Mutating a minibinder against a Bacillales FMN reductase-like protein

The target was an NADPH-dependent FMN reductase-like domain-containing protein from Bacillales.

Target sequence: MKKINIVGICGSLRESSINKQLLTCVGRALPGDWTFELADLSDIPLYNTDLEENLPIAVKRLAETVGNADAVIISTPEYNSSVPGVLKNAVDWLSRPAAGMPLSNKLVSVIGATPGMLGTVRAQLHLREILFALNVQLLRRPEVLIPQASSKFTADGEI

Starting binder sequence: MDEEKKKLLKLIKRAAKMDKQMKKVGKFLLSQVFLLLYKIKYPDADDEEIEEFEEEIDEVWEEIQ

Computed backbone of the complex, before any changes:
């Protein structure tokens, strides 16, 4: 029987990221025979067409992780009213034929948490438009927009 | 009721009971996660089937309030 694998992508690199904690909570809620994996974005270089002939190893690893996933959950902070640069950069790489375009037809959902009041709504709107252009199978509802998240998490990552 | 749907609904109930603070914030998170899992198990589910499962999730959540 096929094991179901869910991949989480956090749009924040920092260790204490609220959005990383949110994905960790998702992983704990999954059925025990399903697997959950956080993708690593920390060493992915800025997208550059010149690098496509010798695909960076971090990009290969990300593309394989996403390609093997049954679904992807993206948890995004909101930086400057939009998607974080590190997340957009990862998506730019994953959009390329050289990386295998693993997001095409991939089942994807989007969540987000912020200390502020908007729950990353603008970042999520922008990200949904980006993913639509990449032929992603996007789960449309419900939206997960978690405002005032600093008061909703403990040191152990509980929501 | 489909056995896979019953299993998913049972897991939602368990997850929702584990953290009281999670009830307000966790409903939409858990709903989205379990709709995603439902779509993996039933990739051909149409919009009506998705809406039905979402309503069943809402019923479970209201039951445990």
């Amino acid at each position: 029987m096929k094991k179901i694998n869910i991949v989480g992508i956090c749009g924040s690199l920092r260790e204490s990221s609220i959005n990383k904690q949110l994905l960790t909570c998702v992983g704990r809620a999954l059925p025990g025979d399903w697997t959950f994996e956080l993708a690593d974005l920390s060493d992915i270089p800025l997208y550059n067409t010149d690098l496509e002939e010798n695909l960076p190893i971090a990009v290969k690893r990300l593309a394989e992780t996403v390609g093997n996933a049954d679904a992807v959950i993206i948890s995004t902070p909101e930086y400057n009213s939009s998607v974080p640069g590190v997340l957009k950069n990862a998506v730019d790489w994953l959009s390329r034929p050289a990386a295998g375009m693993p997001l095409s037809n991939k089942l994807v959902s989007v969540i987000g948490a912020t200390p502020g009041m908007l729950g990353t709504v603008r970042a999520q709107l922008h990200l949904r438009e980006i993913l639509f252009a990449l032929n992603v199978q996007l789960l449309r509802r419900p939206e997960v927009l978690i405002p005032q998240a600093s008061s909703k998490f403990t040191a152990d990552g509980e929501i | 009721m489909d056995e896979e749907k019953k299993k998913l609904l049972k897991l939602i109930k368990r997850a929702a009971k584990m953290d009281k603070q999670m009830k307000k914030v966790g409903k939409f998170l858990l709903s989205q996660v379990f709709l995603l899992l439902y779509k993996i198990k039933y990739p051909d589910a149409d919009d009506e089937e998705i809406e039905e499962f979402e309503e069943e999730i809402d019923e479970v959540w209201e039951e445990i309030q």

All structures and changes in binding described here were predicted by a computational model, and none was measured.

The first mutant, Lys39Thr, underperformed the starting design in silico. Both side chains, in the binder's second helix, rested against target Leu107. Binder Gln32 gained contact with target Leu139, while binder Ile40 lost target Asp70. Threonine is shorter and less suited to a helix than lysine, which may explain the decline.

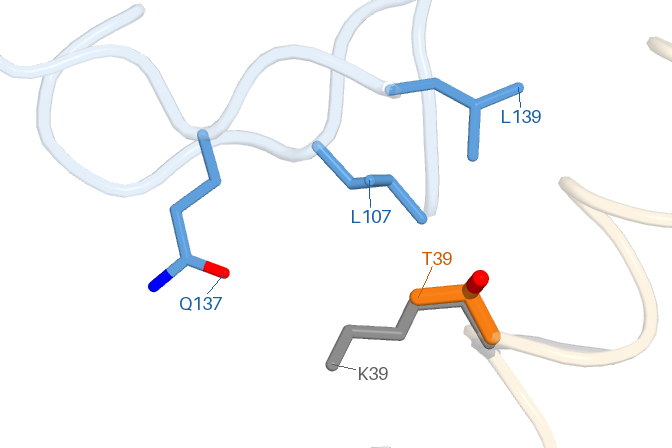
Lys39Thr near target Leu107, Gln137 and Leu139, with the old side chain gray, the new one orange and target residues blue. These views use one predicted model apiece and draw its polar contacts as dashes; the text goes by what most predictions agree on, which may be fewer bonds.

Lys23Ser was far inferior by the score. This binder loop lysine had made no lasting contact with the target, yet with serine the model could not place the binder reliably. The contacts did not explain the result.

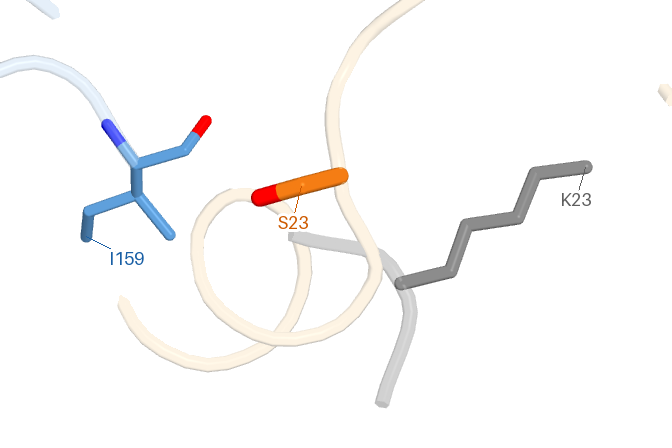
Lys23Ser with target Ile159.

With Phe34Trp, the modelled interface deteriorated sharply. The phenylalanine, in the second helix, had only grazed target Ala29, and the mutant had no dependable binding position. The larger indole ring may have been hard to fit beside that target helix.

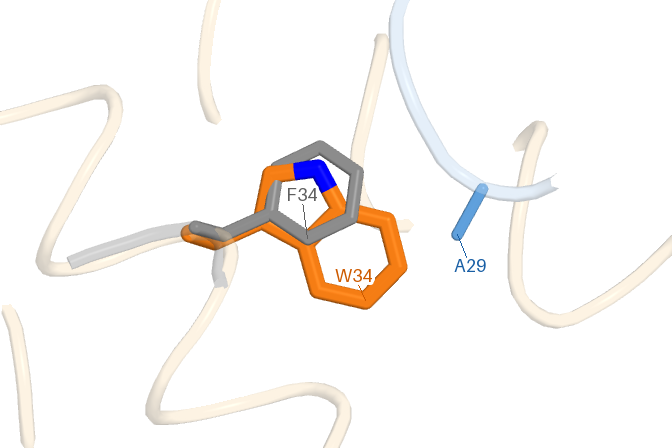
Phe34Trp beside target Ala29.

Gln32Asn + Leu36Tyr + Glu54Gln underperformed badly in silico. In the baseline, binder Gln32 had hydrogen-bonded to target Ser109 and the backbone of Val110 and Pro142. Binder Leu36 had nestled against target Ala71, Ile73, Leu107 and Leu139, and Glu54, in the third helix, had formed a salt bridge with target Arg141. The mutant's placement was uncertain, and a shorter amide, a bulkier ring or the lost charge could each have contributed.

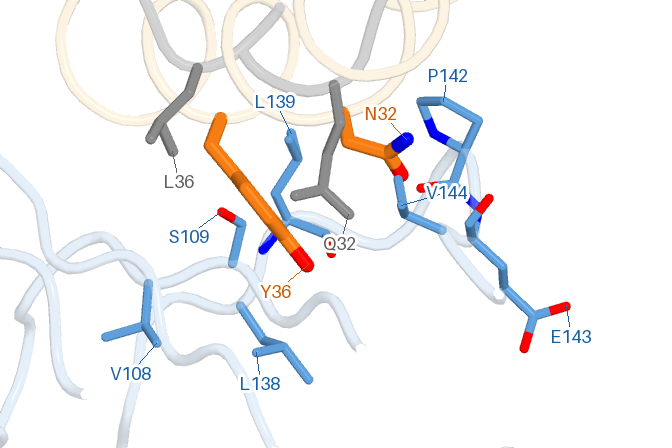
Gln32Asn + Leu36Tyr laid onto the baseline pose, near target Ser109, Leu139, Pro142 and Val144.

Lys23Ser + Val25Asp + Ile40Val outperformed the baseline in silico and replaced it. Binder Ser23 hydrogen-bonded to the backbone of target Ile159. Early in the second helix, Asp25 kept valine's contact with target Ile146, reached Ile159 and formed a salt bridge with Lys152. The smaller Val40 retained target Ile4, Trp34 and Asp70 but let go of Ala71. The new charge pair was a plausible benefit, though untested alone. Since Lys23Ser had fared so poorly by itself, its effect apparently depended on the accompanying mutations.

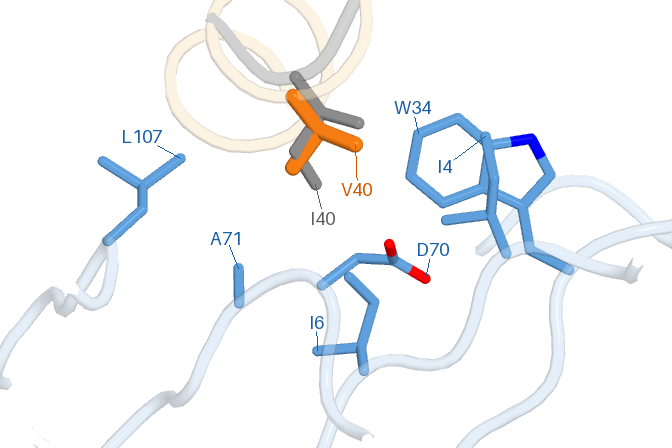
Ile40Val among target Ile4, Trp34, Asp70 and Ala71.

Ser23Pro + Leu29Ala + Gln32Glu was far inferior by the score, and no reliable complex emerged. Proline lacked the hydroxyl of binder Ser23. Alanine removed most of a second-helix side chain that had touched target Leu22, Val26, Ile111 and Val144. Charged glutamate, unlike glutamine, could not donate hydrogen bonds to backbone carbonyls. Any of these might have hurt.

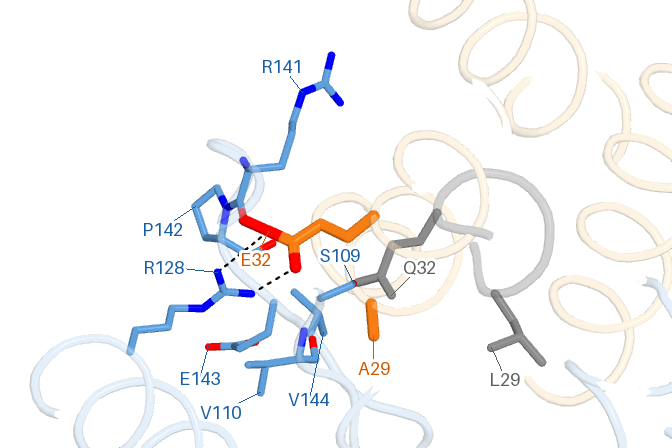
Gln32Glu + Leu29Ala near target Ser109, Val110, Pro142 and Val144.

Leu8Met + Leu11Met + Asp19Glu left the modelled interface about level with the baseline, which was kept. In the binder's first helix, Met11 lay against target Pro31 as leucine had, while Met8 lost a faint contact with it. Loop residue 19 exchanged a glancing contact with target Ile159 for one with the like-charged Glu158. These peripheral positions seemed tolerant of conservative mutations.

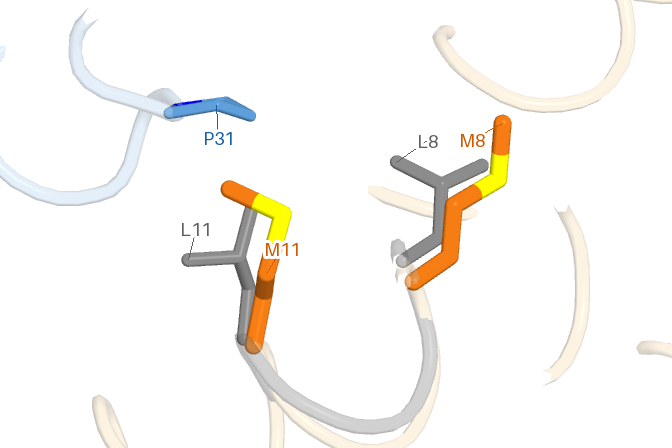
Leu11Met + Leu8Met with target Pro31.

The modelled interface deteriorated greatly with Leu36Phe + Lys39Gln + Glu54Asp, leaving the binder's position unresolved. Binder Leu36 had sat against the target strands, Lys39 against target Leu107, and Glu54 only lightly against Pro142. A rigid ring may have crowded the leucine's site, although the other mutations could not be excluded.

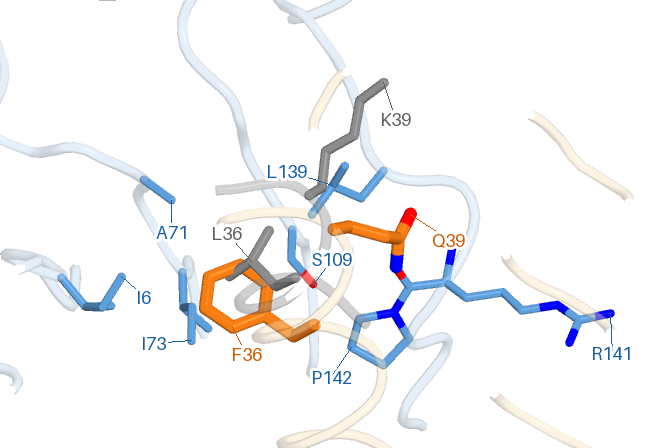
Leu36Phe + Lys39Gln near target Ala71, Ile73, Ser109 and Leu139.

Lys39Pro underperformed heavily in silico. Where lysine had leaned on target Leu107, the proline mutant gave no trustworthy arrangement. Proline cannot donate a backbone hydrogen bond, so it probably disturbed the helix carrying most of the binder's contacts.

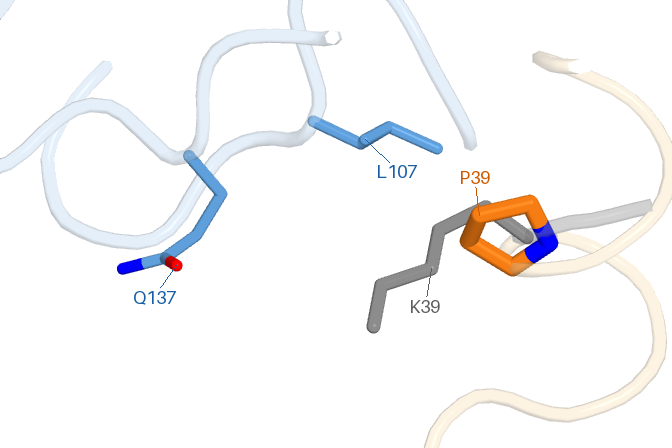
Lys39Pro near target Leu107 and Gln137.

Gln32Arg + Leu36Trp + Lys39Phe was far inferior by the score. It replaced the glutamine bonded to target Ser109 and both residues touching target Leu107, and the binder could no longer be placed with confidence. Three bulky side chains along one helix face may have exceeded the available room.

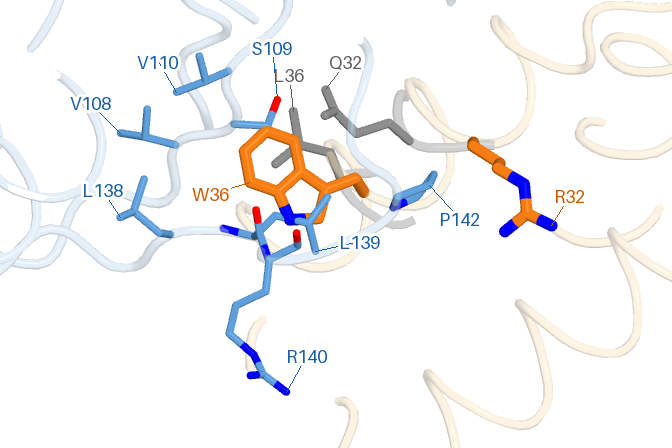
Leu36Trp + Gln32Arg laid onto the baseline pose, near target Ser109, Val110, Leu139 and Pro142.

With Phe28Thr, the modelled interface improved, and this mutant became the baseline. Threonine, in the second helix, kept phenylalanine's contact with target Pro142, and binder Glu54 now lay against target Arg141. The ring was evidently unnecessary, and a smaller side chain may have let the binder settle better against this target loop.

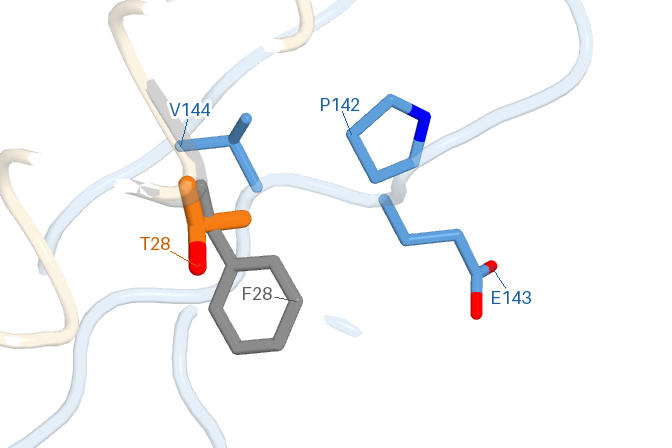
Phe28Thr beside target Pro142, Glu143 and Val144.

Leu11Asn + Gly26Asp + Leu36Glu underperformed by a wide margin in silico, and the binder shifted to a different pose. Binder Asn11 left target Pro31 and merely brushed Glu15 and Thr24. Asp26 met target Ile146, whereas glycine had skimmed Ile159. Of the leucine's partners, Glu36 kept only target Leu139. A carboxylate was probably ill suited to that largely nonpolar patch.

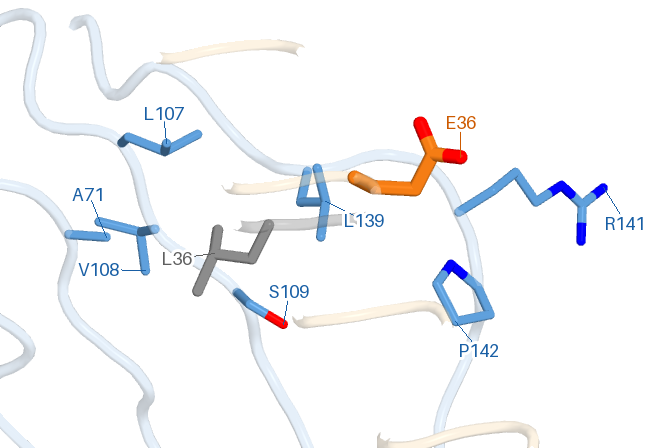
Leu36Glu near target Ala71, Leu107, Ser109 and Leu139.

Gln32Asn + Phe34Tyr + Leu37Ala was superior by the score and was carried forward. Binder Asn32 kept the hydrogen bonds to target Ser109 and the Pro142 backbone, giving up that to Val110. Tyr34, with its added hydroxyl, hydrogen-bonded to the backbone of target Ala29. Ala37 still touched target Trp34 but lost leucine's contacts with Ile6, Leu30 and Pro31.

The helix also seemed to reseat: binder Thr28 reached target Val144 and Val33 reached Leu30, while binder Leu29 lost Val26 and Ile111. No single mutation could be credited, but asparagine at 32, seen earlier in a poor mutant, was acceptable in this setting.

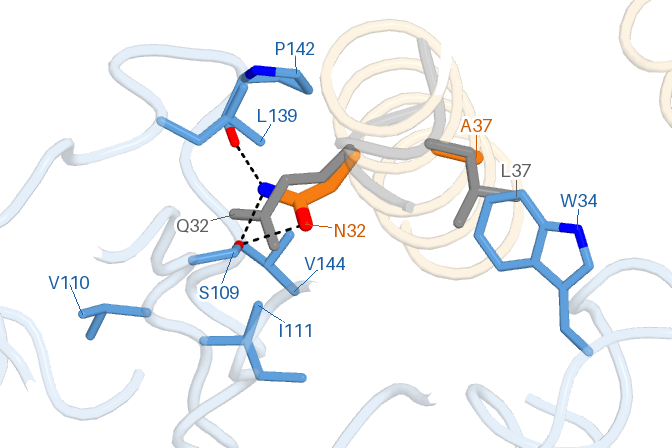
Gln32Asn + Leu37Ala near target Trp34, Ser109, Pro142 and Val144.

With Asn32Gln + Leu36Lys + Glu54Lys, the modelled interface deteriorated severely, and no convincing pose was found. Glutamine had served at 32 before, so suspicion fell more on the lysines. One brought charge to the site against target Ala71, Ile73 and Leu107, and the other replaced the salt-bridge partner of target Arg141 with a like charge.

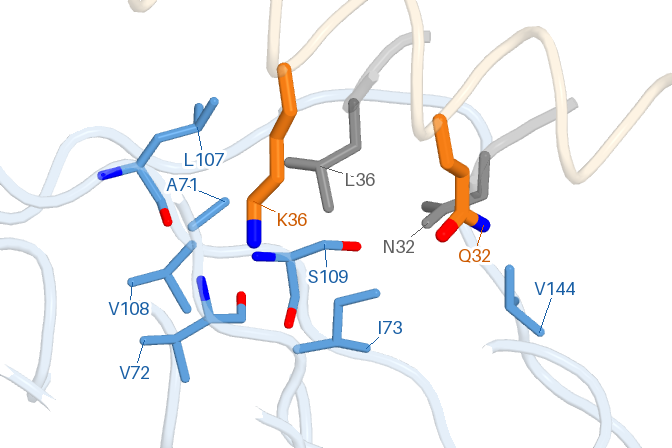
Asn32Gln + Leu36Lys laid onto the baseline pose, near target Ala71, Ile73, Leu107 and Ser109.

Val33Ile + Val40Ile + Glu54His roughly matched the baseline in silico and was not adopted. Binder Ile33 kept target Val26 but lost Leu30, and Ile40 added target Ala71. His54 lay against target Arg141 and Pro142 without a salt bridge. That bridge was apparently dispensable here, unless other contacts compensated.

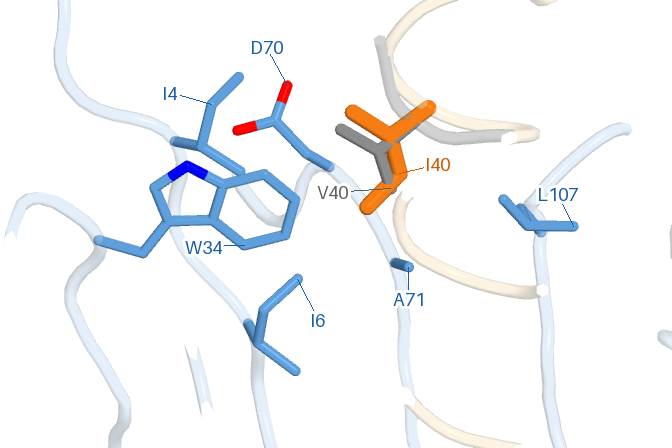
Val40Ile among target Ile4, Trp34, Asp70 and Ala71.

Asn32Phe + Val33Leu + Ala37Ser was far inferior by the score. Binder Phe32 spread across target Ile73, Ile111 and Leu139 as well as asparagine's partners, but lost the hydrogen bonds. Leu33 traded target Val26 for Ala29, and Ser37 stayed on target Trp34. Binder Thr28 and Ser31 came away from target Pro142, and Leu11 from Pro31. Extra nonpolar contact apparently did not repay these losses.

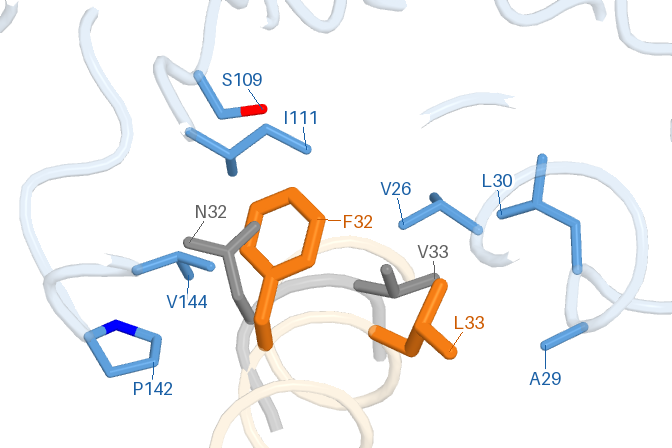
Asn32Phe + Val33Leu near target Val26, Ala29, Ser109 and Ile111.

Ser23Gly + Leu29Ala + Lys39Glu underperformed in silico. Binder Gly23 lost serine's light touch on target Ile159. Ala29 only skimmed target Val26 and Val144, whereas leucine had reached Leu22. Glu39 kept target Leu107 despite its reversed charge. Thinner nonpolar packing at 29 was a plausible cause, though not an isolated one.

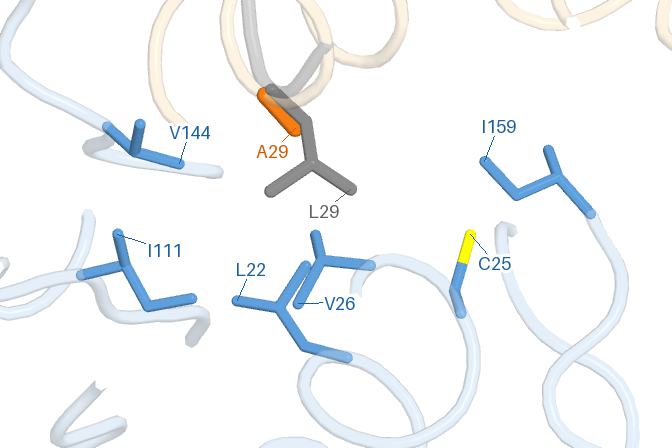
Leu29Ala near target Leu22, Val26 and Val144.

With Ser31Ala + Asn32Tyr + Leu35Met, the modelled interface deteriorated. Binder Tyr32 kept a hydrogen bond to target Ser109 and added Val26, Ile111 and Leu139, but lost the bond to the Pro142 backbone. Ala31 had less contact with target Pro142 than serine, and Met35 moved onto it from Leu139. Binder Thr28 lost target Pro142 and Val144, suggesting that a ring at 32 had again nudged the helix out of place.

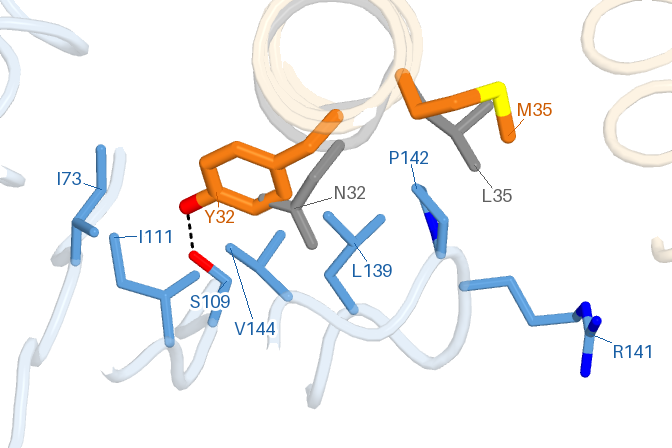
Asn32Tyr + Leu35Met near target Ser109, Ile111, Leu139 and Pro142.

The best design overall therefore carried Lys23Ser + Val25Asp + Phe28Thr + Gln32Asn + Phe34Tyr + Leu37Ala + Ile40Val. It was far superior to the start by the score, with a confidently predicted interface.

Final binder sequence: MDEEKKKLLKLIKRAAKMDKQMSKDGKTLLSNVYLLAYKVKYPDADDEEIEEFEEEIDEVWEEIQ

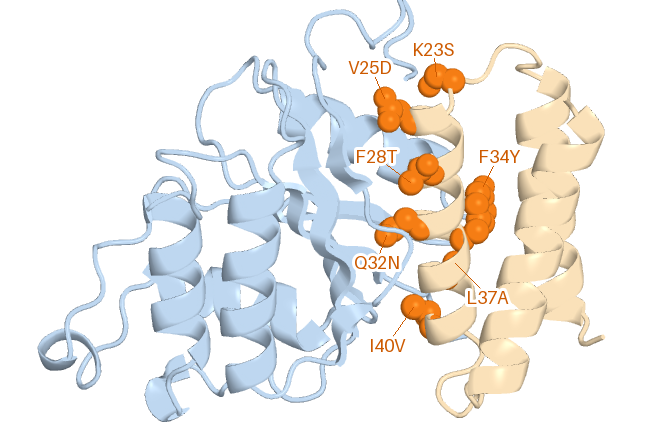
The whole final complex, with the target pale blue, the binder pale orange and side chains differing from the start as orange spheres.

For this target, the predictions favored an interface carried by the binder's second helix, with modestly sized side chains at its center. Position 32 suited an amide, asparagine in the best design, bonded to target Ser109 and the Pro142 backbone. Position 36 suited leucine against target Ala71, Ile73 and Leu107. Every mutant with an aromatic or charged residue at either position fared worse, although all carried other mutations too.

Around that center, the predictions favored nonpolar binder residues: Leu29 on target Leu22, Val33 on Val26 and Leu30, Leu35 on Leu139, and valine or isoleucine at 40 on Ile4 and Trp34. Alanine sufficed at 37. Binder Asp25, paired with target Lys152, and Tyr34, bonded to the target's Ala29 backbone, arrived in favorable combinations, while Glu54, opposite target Arg141, appeared replaceable. Single mutations gave the clearest advice: the predictions preferred threonine to phenylalanine at 28, lysine to threonine or proline at 39, and avoiding tryptophan at 34.